Design review of a minibinder against an Actinomycetota methyltransferase

The target is demethylmenaquinone methyltransferase/2-methoxy-6-polyprenyl-1,4-benzoquinol methylase from Actinomycetota.

Target sequence: MSEHDDGVPDLVAKAVDRARELEFGYSCEHPVGPLLATLAAAVPRRGRILELGTGAGVGVAWIVSGLSGRADVTVRTVELDAALAAEVAVDLPEWVEVITGDGEALLPGLGRFDLIFADAPAGKWSGLELTLDAVRPGGMLIVDDMDLDQYANPDHRASTAAVRTTLTTDPRLVTTELPVGSGIILATRRG

Starting binder: MRKLYKLEKYRVLMASIEFSKFQARSNRALAEAAERGSITQAQADEAKAELQAVQDFFNELKKL

Folding the sequences together gives this model.
Amino acid sequence: MSEHDDGVPDLVAKAVDRARELEFGYSCEHPVGPLLATLAAAVPRRGRILELGTGAGVGVAWIVSGLSGRADVTVRTVELDAALAAEVAVDLPEWVEVITGDGEALLPGLGRFDLIFADAPAGKWSGLELTLDAVRPGGMLIVDDMDLDQYANPDHRASTAAVRTTLTTDPRLVTTELPVGSGIILATRRG
Amino acid sequence: MRKLYKLEKYRVLMASIEFSKFQARSNRALAEAAERGSITQAQADEAKAELQAVQDFFNELKKL
Repeated sequence: MSEHDDGVPDLVAKAVDRARELEFGYSCEHPVGPLLATLAAAVPRRGRILELGTGAGVGVAWIVSGLSGRADVTVRTVELDAALAAEVAVDLPEWVEVITGDGEALLPGLGRFDLIFADAPAGKWSGLELTLDAVRPGGMLIVDDMDLDQYANPDHRASTAAVRTTLTTDPRLVTTELPVGSGIILATRRG
Repeated sequence: MRKLYKLEKYRVLMASIEFSKFQARSNRALAEAAERGSITQAQADEAKAELQAVQDFFNELKKL
């Protein structure tokens, strides 16, 4: 994995350093980070972006990096751990909304989004239907950690398989699976 | 207090997920080591069982 200064934006490099200092597992391994940035850049005028699972801030940093020069896009990122959320918020632009709370509980009230990155158990392994309801027609959902072979625990493999089945069979969605990083499912809501 | 309880459950879930990934990588490394003769199959099986005991512990914690 590349460190900093070698093809990652400064904001992302800071988030990767924070992840290392906190011993927080990396997410958005190449090329998932650039993919997030690319999808973020493609959201419509006044588009809305949601990340479920701020973590150490790597995903939201990639999203923000894709929005350079955009003043019209809303970005929300949700983190259950208030202390972690506060740490990450210090390094993010003030216009990025870092929300402390349980994503599953918050989702019905967050509104709808043109891009959702599901990077936490809440809204992915539990409450997935709430996430799907929150994707605007024409909007996209990106879900990581979907490669079954990375898990030894049968219960977790089954939970992940159930997510895959829901995303690949829901008639609202056009879905593809990408064998990159930890396994990515990318879905567009019809509309 | 309920917020702390929920955060503790979340942390257990995340640790279990991360350990499941570690277990999968370790099982593959143990299998490769046994195949090339660096350890015996019995040694690999014992190490895999020890890893599974840790995952079983996380599975029990998730029930609390």

All structures and outcomes here are computed predictions, and none has been checked by experiment.

The first variant, I17L+K62E, ranked better than the starting binder and became the parent. L17 kept isoleucine's contacts with target W125 and H156 and added Y151. Binder K62 had only grazed target N153, whereas E62 hydrogen-bonded to target H156, as binder S16 and S20 now did too. A closer fit among the aromatic rings and a new acceptor for the histidine could both have helped.

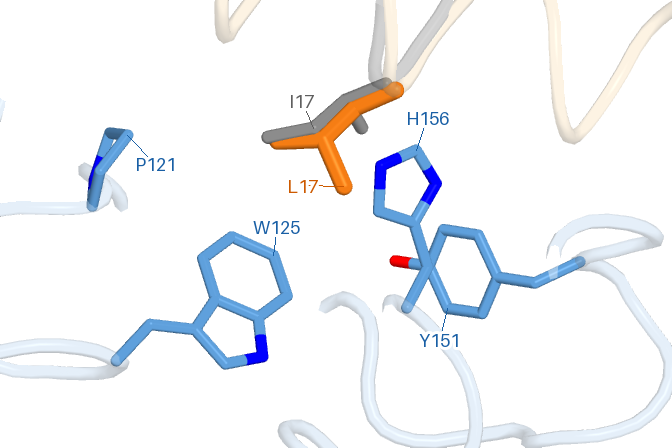
I17L beside target P121, W125, Y151 and H156, with the old side chain gray, the new one orange and target residues blue. Throughout, dashed lines are the polar contacts of just the one model drawn; the text follows the consensus of the predictions, so the two can differ.

M14G+S16E+L17E+Q55N ranked far worse, and the binder could not be placed reliably. In the parent, M14 lay against target P121, S16 bonded to H156 and Q55 rested on N153. Removing the methionine side chain and putting a charge among L17's aromatic neighbors were plausible causes.

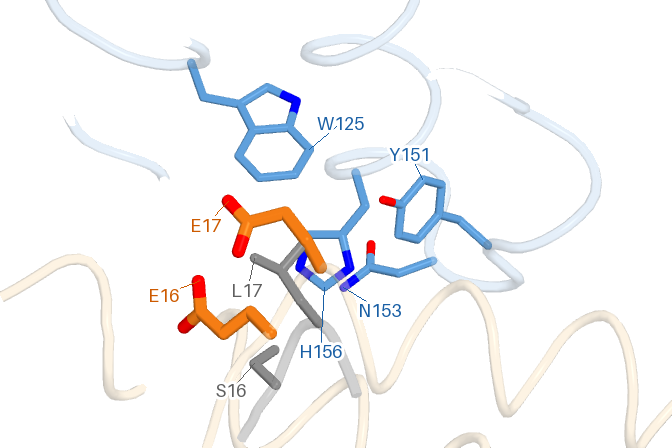
L17E and S16E, laid onto the parent's pose, near target W125, Y151, N153 and H156.

For K6E+L7D+L17E+E62K, the predicted effect was strongly negative, with no dependable pose. Binder K6 had formed a salt bridge with target D102, and L7 had packed against target L80 and D81. Acids at both positions probably repelled those aspartates, while the variant also gave up the nonpolar L17 and the E62 acceptor.

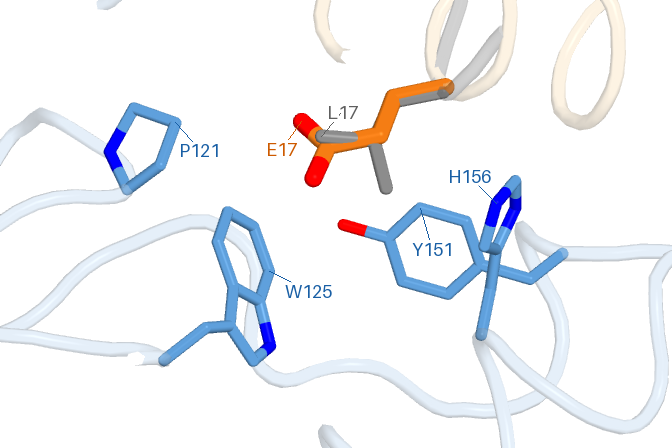
L17E, laid onto the parent's pose, near target P121, W125, Y151 and H156.

The modelled interface deteriorated sharply with M14A+S20A, leaving the binding mode uncertain. Binder S20 had hydrogen-bonded to target H156 and to the backbone of A152 and N153. Alanine has no hydroxyl for such bonds, and at position 14 it offers target P121 much less surface than methionine. Either loss may have been responsible.

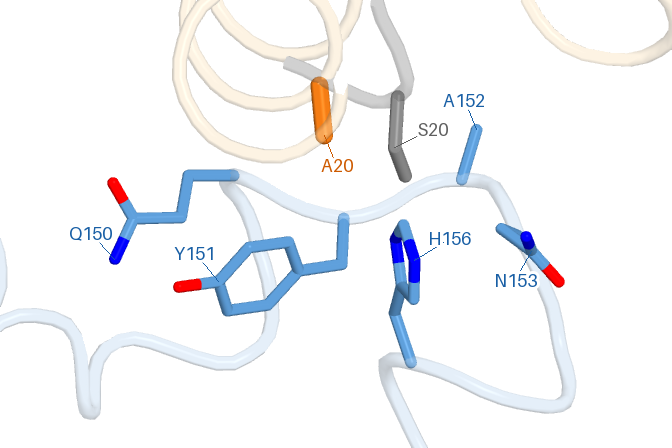
S20A beside target Q150, Y151, A152, N153 and H156.

K6L+S16L+Q55N+E62Y was predicted to be highly deleterious and gave no trustworthy complex. Leucine could replace neither K6's salt bridge to target D102 nor S16's hydrogen bond to target H156. The histidine's acidic partner became a bulky tyrosine, and the side chain facing target N153 was shortened. Together, these changes probably removed too much polar pairing.

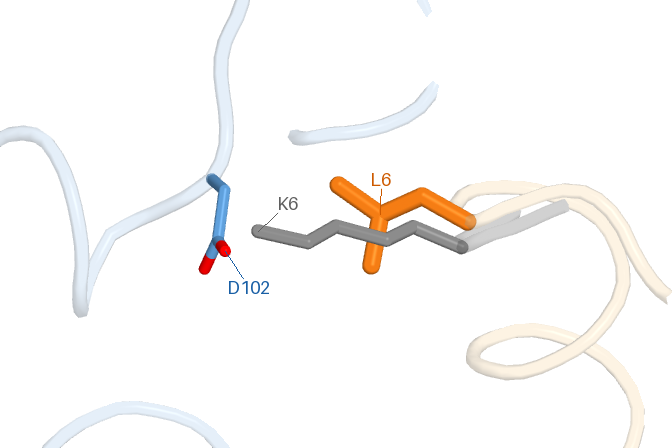
K6L beside target D102.

L7F+K21N+Q23R+E62K also ranked far below the parent, without a clear placement. Binder K21 had paired with target D145 while lying along Q150 and Y151, a job for which asparagine lacks both charge and length. The other changes enlarged the residues facing target L80 and A152 and reversed the charge beside H156, so no single cause could be assigned.

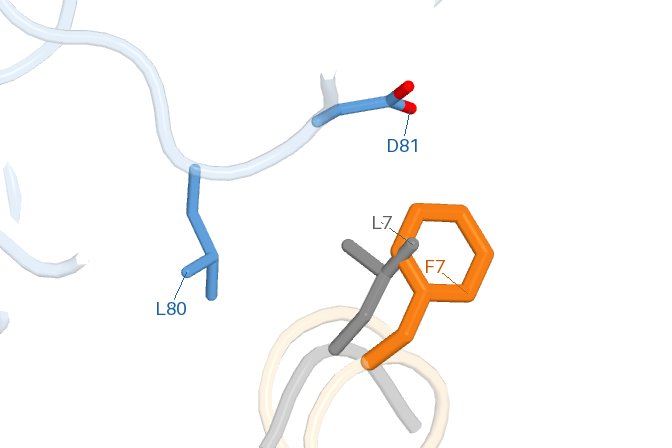
L7F, laid onto the parent's pose, near target L80 and D81.

With L13N+S20H+Q23F+A24Y, the predicted effect was again strongly negative and the pose unresolved. Binder positions 20, 23 and 24 had all met target A152, and three rings may have crowded that loop. L13N also made a nonpolar contact with target P121 polar.

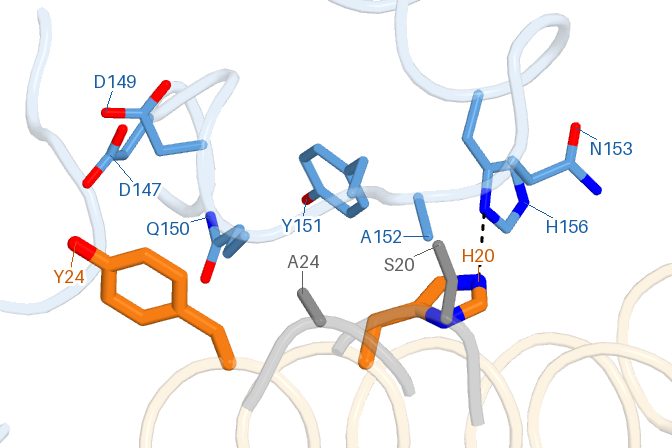
S20H and A24Y near target D149, Q150, Y151, A152, N153 and H156.

L7R+Q55E ranked worse. R7 retained leucine's contact with target L80 but lost D81, forming no salt bridge despite its charge. E55 rested on target N153 as glutamine had. Binder Y10 gained contacts with target D102 and A122 and a hydrogen bond to E104, but these evidently did not compensate.

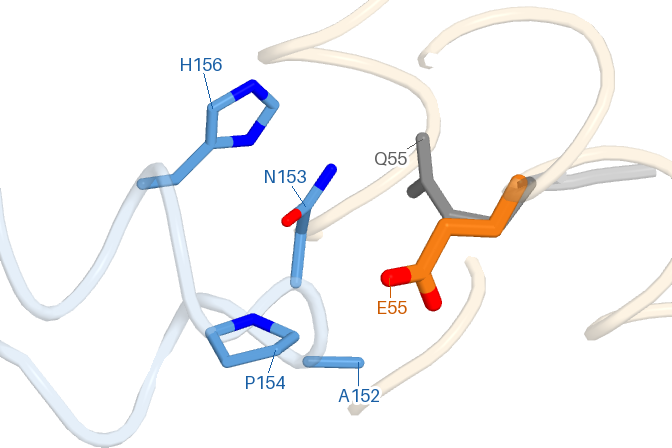
Q55E beside target A152, N153, P154 and H156.

L7M+Q55H was predicted to be deleterious. M7 likewise touched target L80 but not D81, H55 stayed against target N153, and binder Y10 added a contact with target D102. Leucine's branched shape may suit this spot better than a long flexible chain, although position 55 changed in both comparisons.

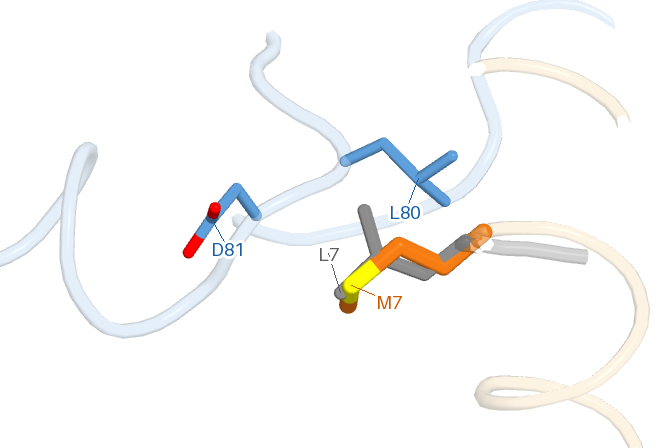
L7M beside target L80 and D81.

Y10F+S20Y made the modelled interface much worse, and no convincing pose emerged. Phenylalanine preserved the ring that had packed against target L80 and P121. The likelier problem was tyrosine at position 20, where a small serine had fitted between target Y151 and H156 and bonded to the loop backbone.

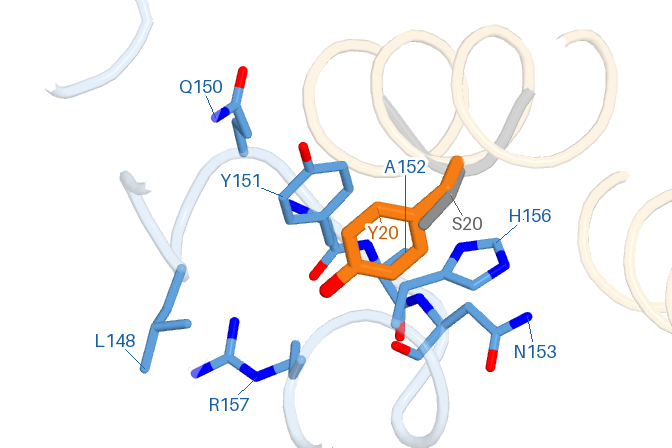
S20Y, laid onto the parent's pose, near target Q150, Y151, A152, N153 and H156.

L7E+S16N ranked far worse, with the binder's position left in doubt. Glutamate replaced a nonpolar contact on target L80 and would have brought a negative charge close to D81. Asparagine can form hydrogen bonds, but may not have matched serine's geometry toward target H156.

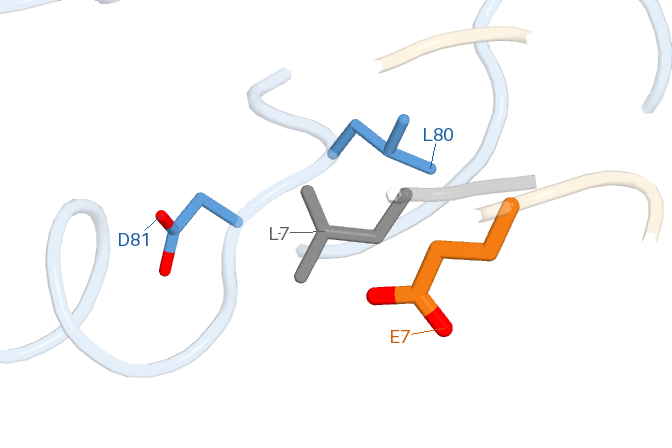
L7E beside target L80 and D81.

The predicted effect of L17N+K21Y was severely negative, and no reliable complex was obtained. Asparagine was probably too polar for the site formed by target W125, Y151 and H156, while tyrosine could not supply lysine's salt bridge to target D145.

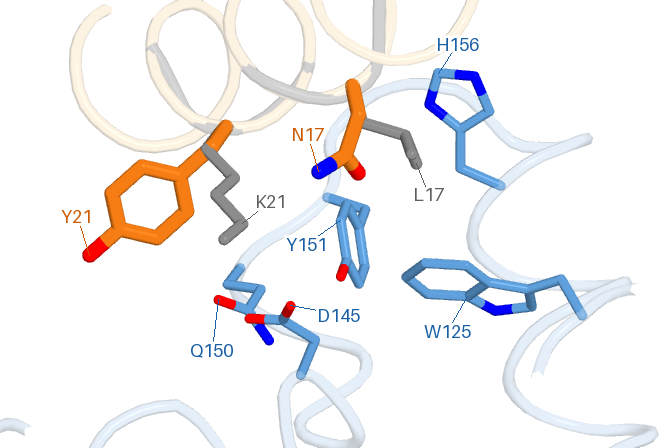
K21Y and L17N, laid onto the parent's pose, near target W125, D145, Q150, Y151 and H156.

R36S+Q55G was predicted to be beneficial and became the new parent. Binder position 36 had no persistent target contact before or after, and glycine gave up Q55's packing on target N153. Elsewhere, binder K6 gained contact with target L80, and binder R28 hydrogen-bonded to the backbone of target D149. Removing the side chain at 55 may have let the binder settle differently, though R36S could also have contributed.

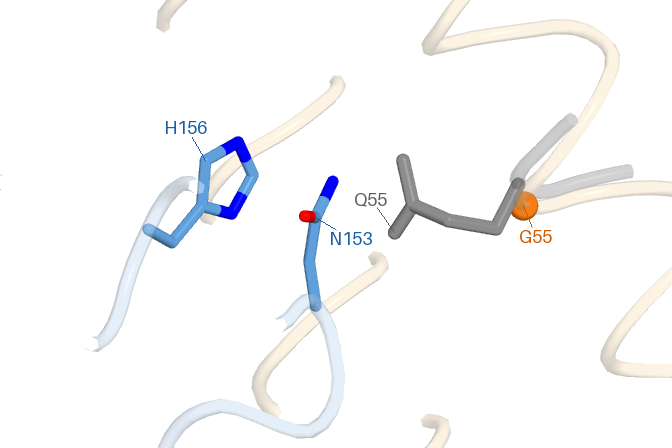
Q55G beside target N153 and H156.

Y10H+K48M ranked worse than this parent. H10 left tyrosine's place on target L80 and P121, instead hydrogen-bonding to D102 and E104 and touching A122. Binder K6 lost target L80 and D102 and paired with E104. Neither residue at binder position 48 held a target contact. The new polar bonds apparently did not repay the lost packing.

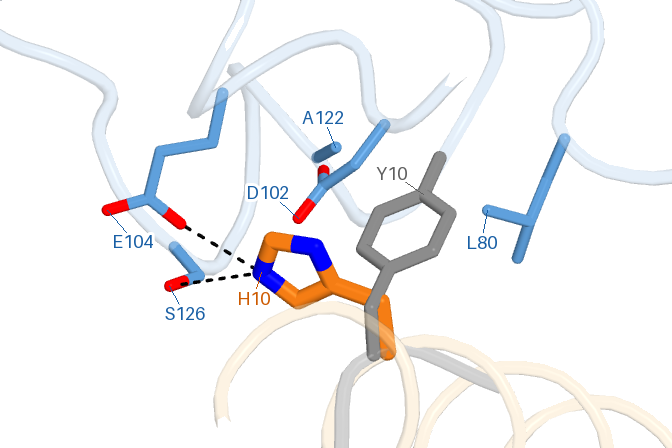
Y10H, with the old binder laid onto the new pose, near target L80, D102, E104 and A122.

The modelled interface deteriorated greatly with L13Q+G55Q. Q13 still touched target P121, though with a more polar side chain, and Q55 regained target N153. However, binder K6 lost target L80, R28 lost its bond to D149, and E62 lost its bond to H156. The first two had appeared with glycine at 55, supporting the idea that a side chain there hindered the fit.

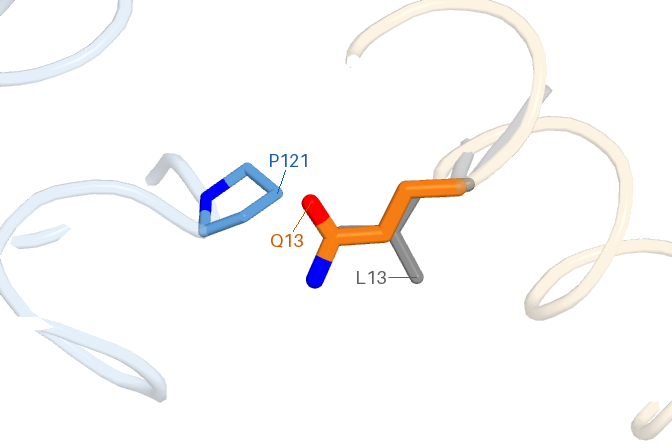
L13Q beside target P121.

Y5N+Y10H+Q43E+K48M ranked better, and all four changes were carried forward. This time H10 packed against target L80 and P121, as tyrosine had. Binder positions 5, 43 and 48 made no lasting target contact before or after. Since Y10H+K48M alone had ranked worse, adding Y5N, Q43E or both made the difference, but the contacts did not show how.

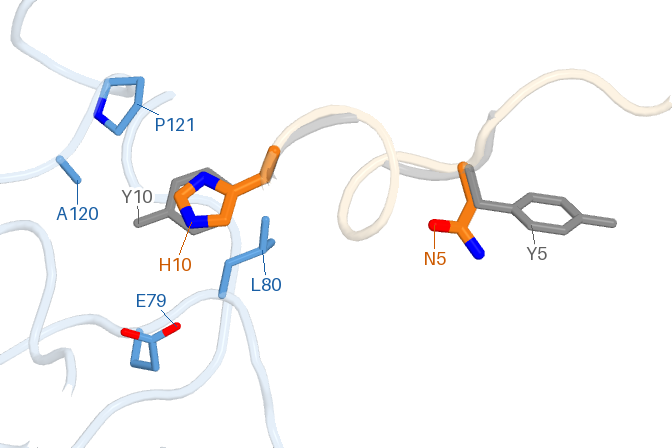
Y10H and Y5N near target E79, L80, A120 and P121.

H10F+L13P was predicted to be strongly deleterious. F10 kept target L80 but exchanged P121 for D102, P13 lost leucine's contact with target P121, and binder K6 lost both L80 and its D102 salt bridge. Proline lacks the backbone NH needed within a helix and may have distorted this part of the binder.

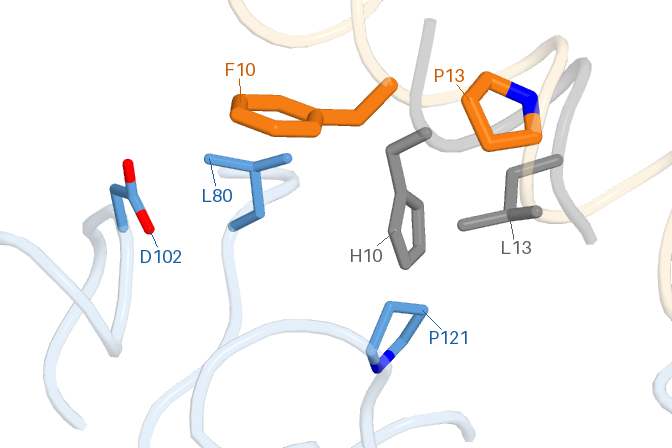
H10F and L13P near target L80, D102 and P121.

S20D+K21I+Q23H+E62D ranked worse. D20 kept most of serine's hydrogen bonds but lost the one between its own backbone and that of target A152. H23 still packed on target A152, and I21 on Q150 and Y151, though without the D145 salt bridge. D62 no longer bonded to target H156, presumably because it was too short.

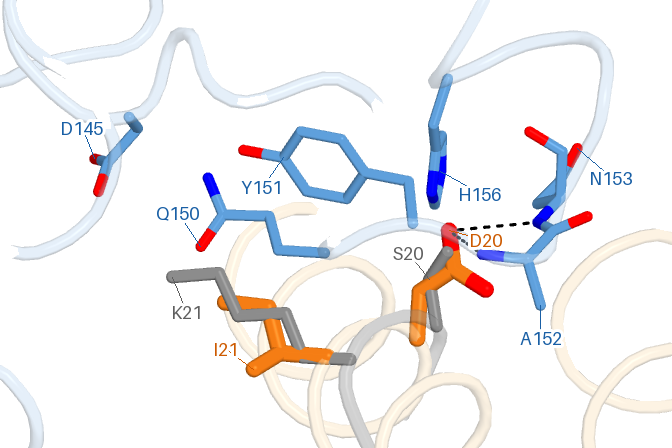
S20D and K21I near target D145, Q150, Y151, A152, N153 and H156.

The best design was therefore the parent carrying Y5N+Y10H+I17L+R36S+Q43E+K48M+Q55G+K62E. It ranked far better than the starting binder, and its interface was predicted with confidence.

Final binder: MRKLNKLEKHRVLMASLEFSKFQARSNRALAEAAESGSITQAEADEAMAELQAVGDFFNELEKL

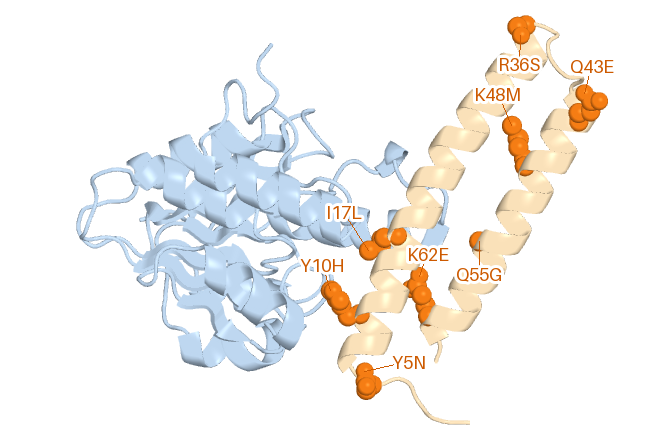
The final complex, with the target pale blue, the binder pale orange and side chains that differ from the start as orange spheres.

The predictions favored a binder whose first helix laid nonpolar side chains along the target: L7 on target L80, L13 and M14 on P121, and L17 among W125, Y151 and H156. The ring at binder position 10, tyrosine or histidine, did best against target L80 and P121. Binder K6, R11 and K21 supplied positive charges for target D102, D81 and D145, respectively. Around target A152, N153 and H156, the models favored small hydrogen-bonding serines at binder positions 16 and 20, supported from the second helix by N59 and E62. Glycine at 55 accompanied an extra bond from binder R28 to the target D149 backbone.

The predictions disfavored acids at binder positions 6 and 7, polar residues at 13 and 17, proline at 13, a shortened side chain at 14, rings at 20 and 24, and loss of the charge at 21 or the glutamate at 62. Every variant combined changes, so these preferences remain inferences about individual positions.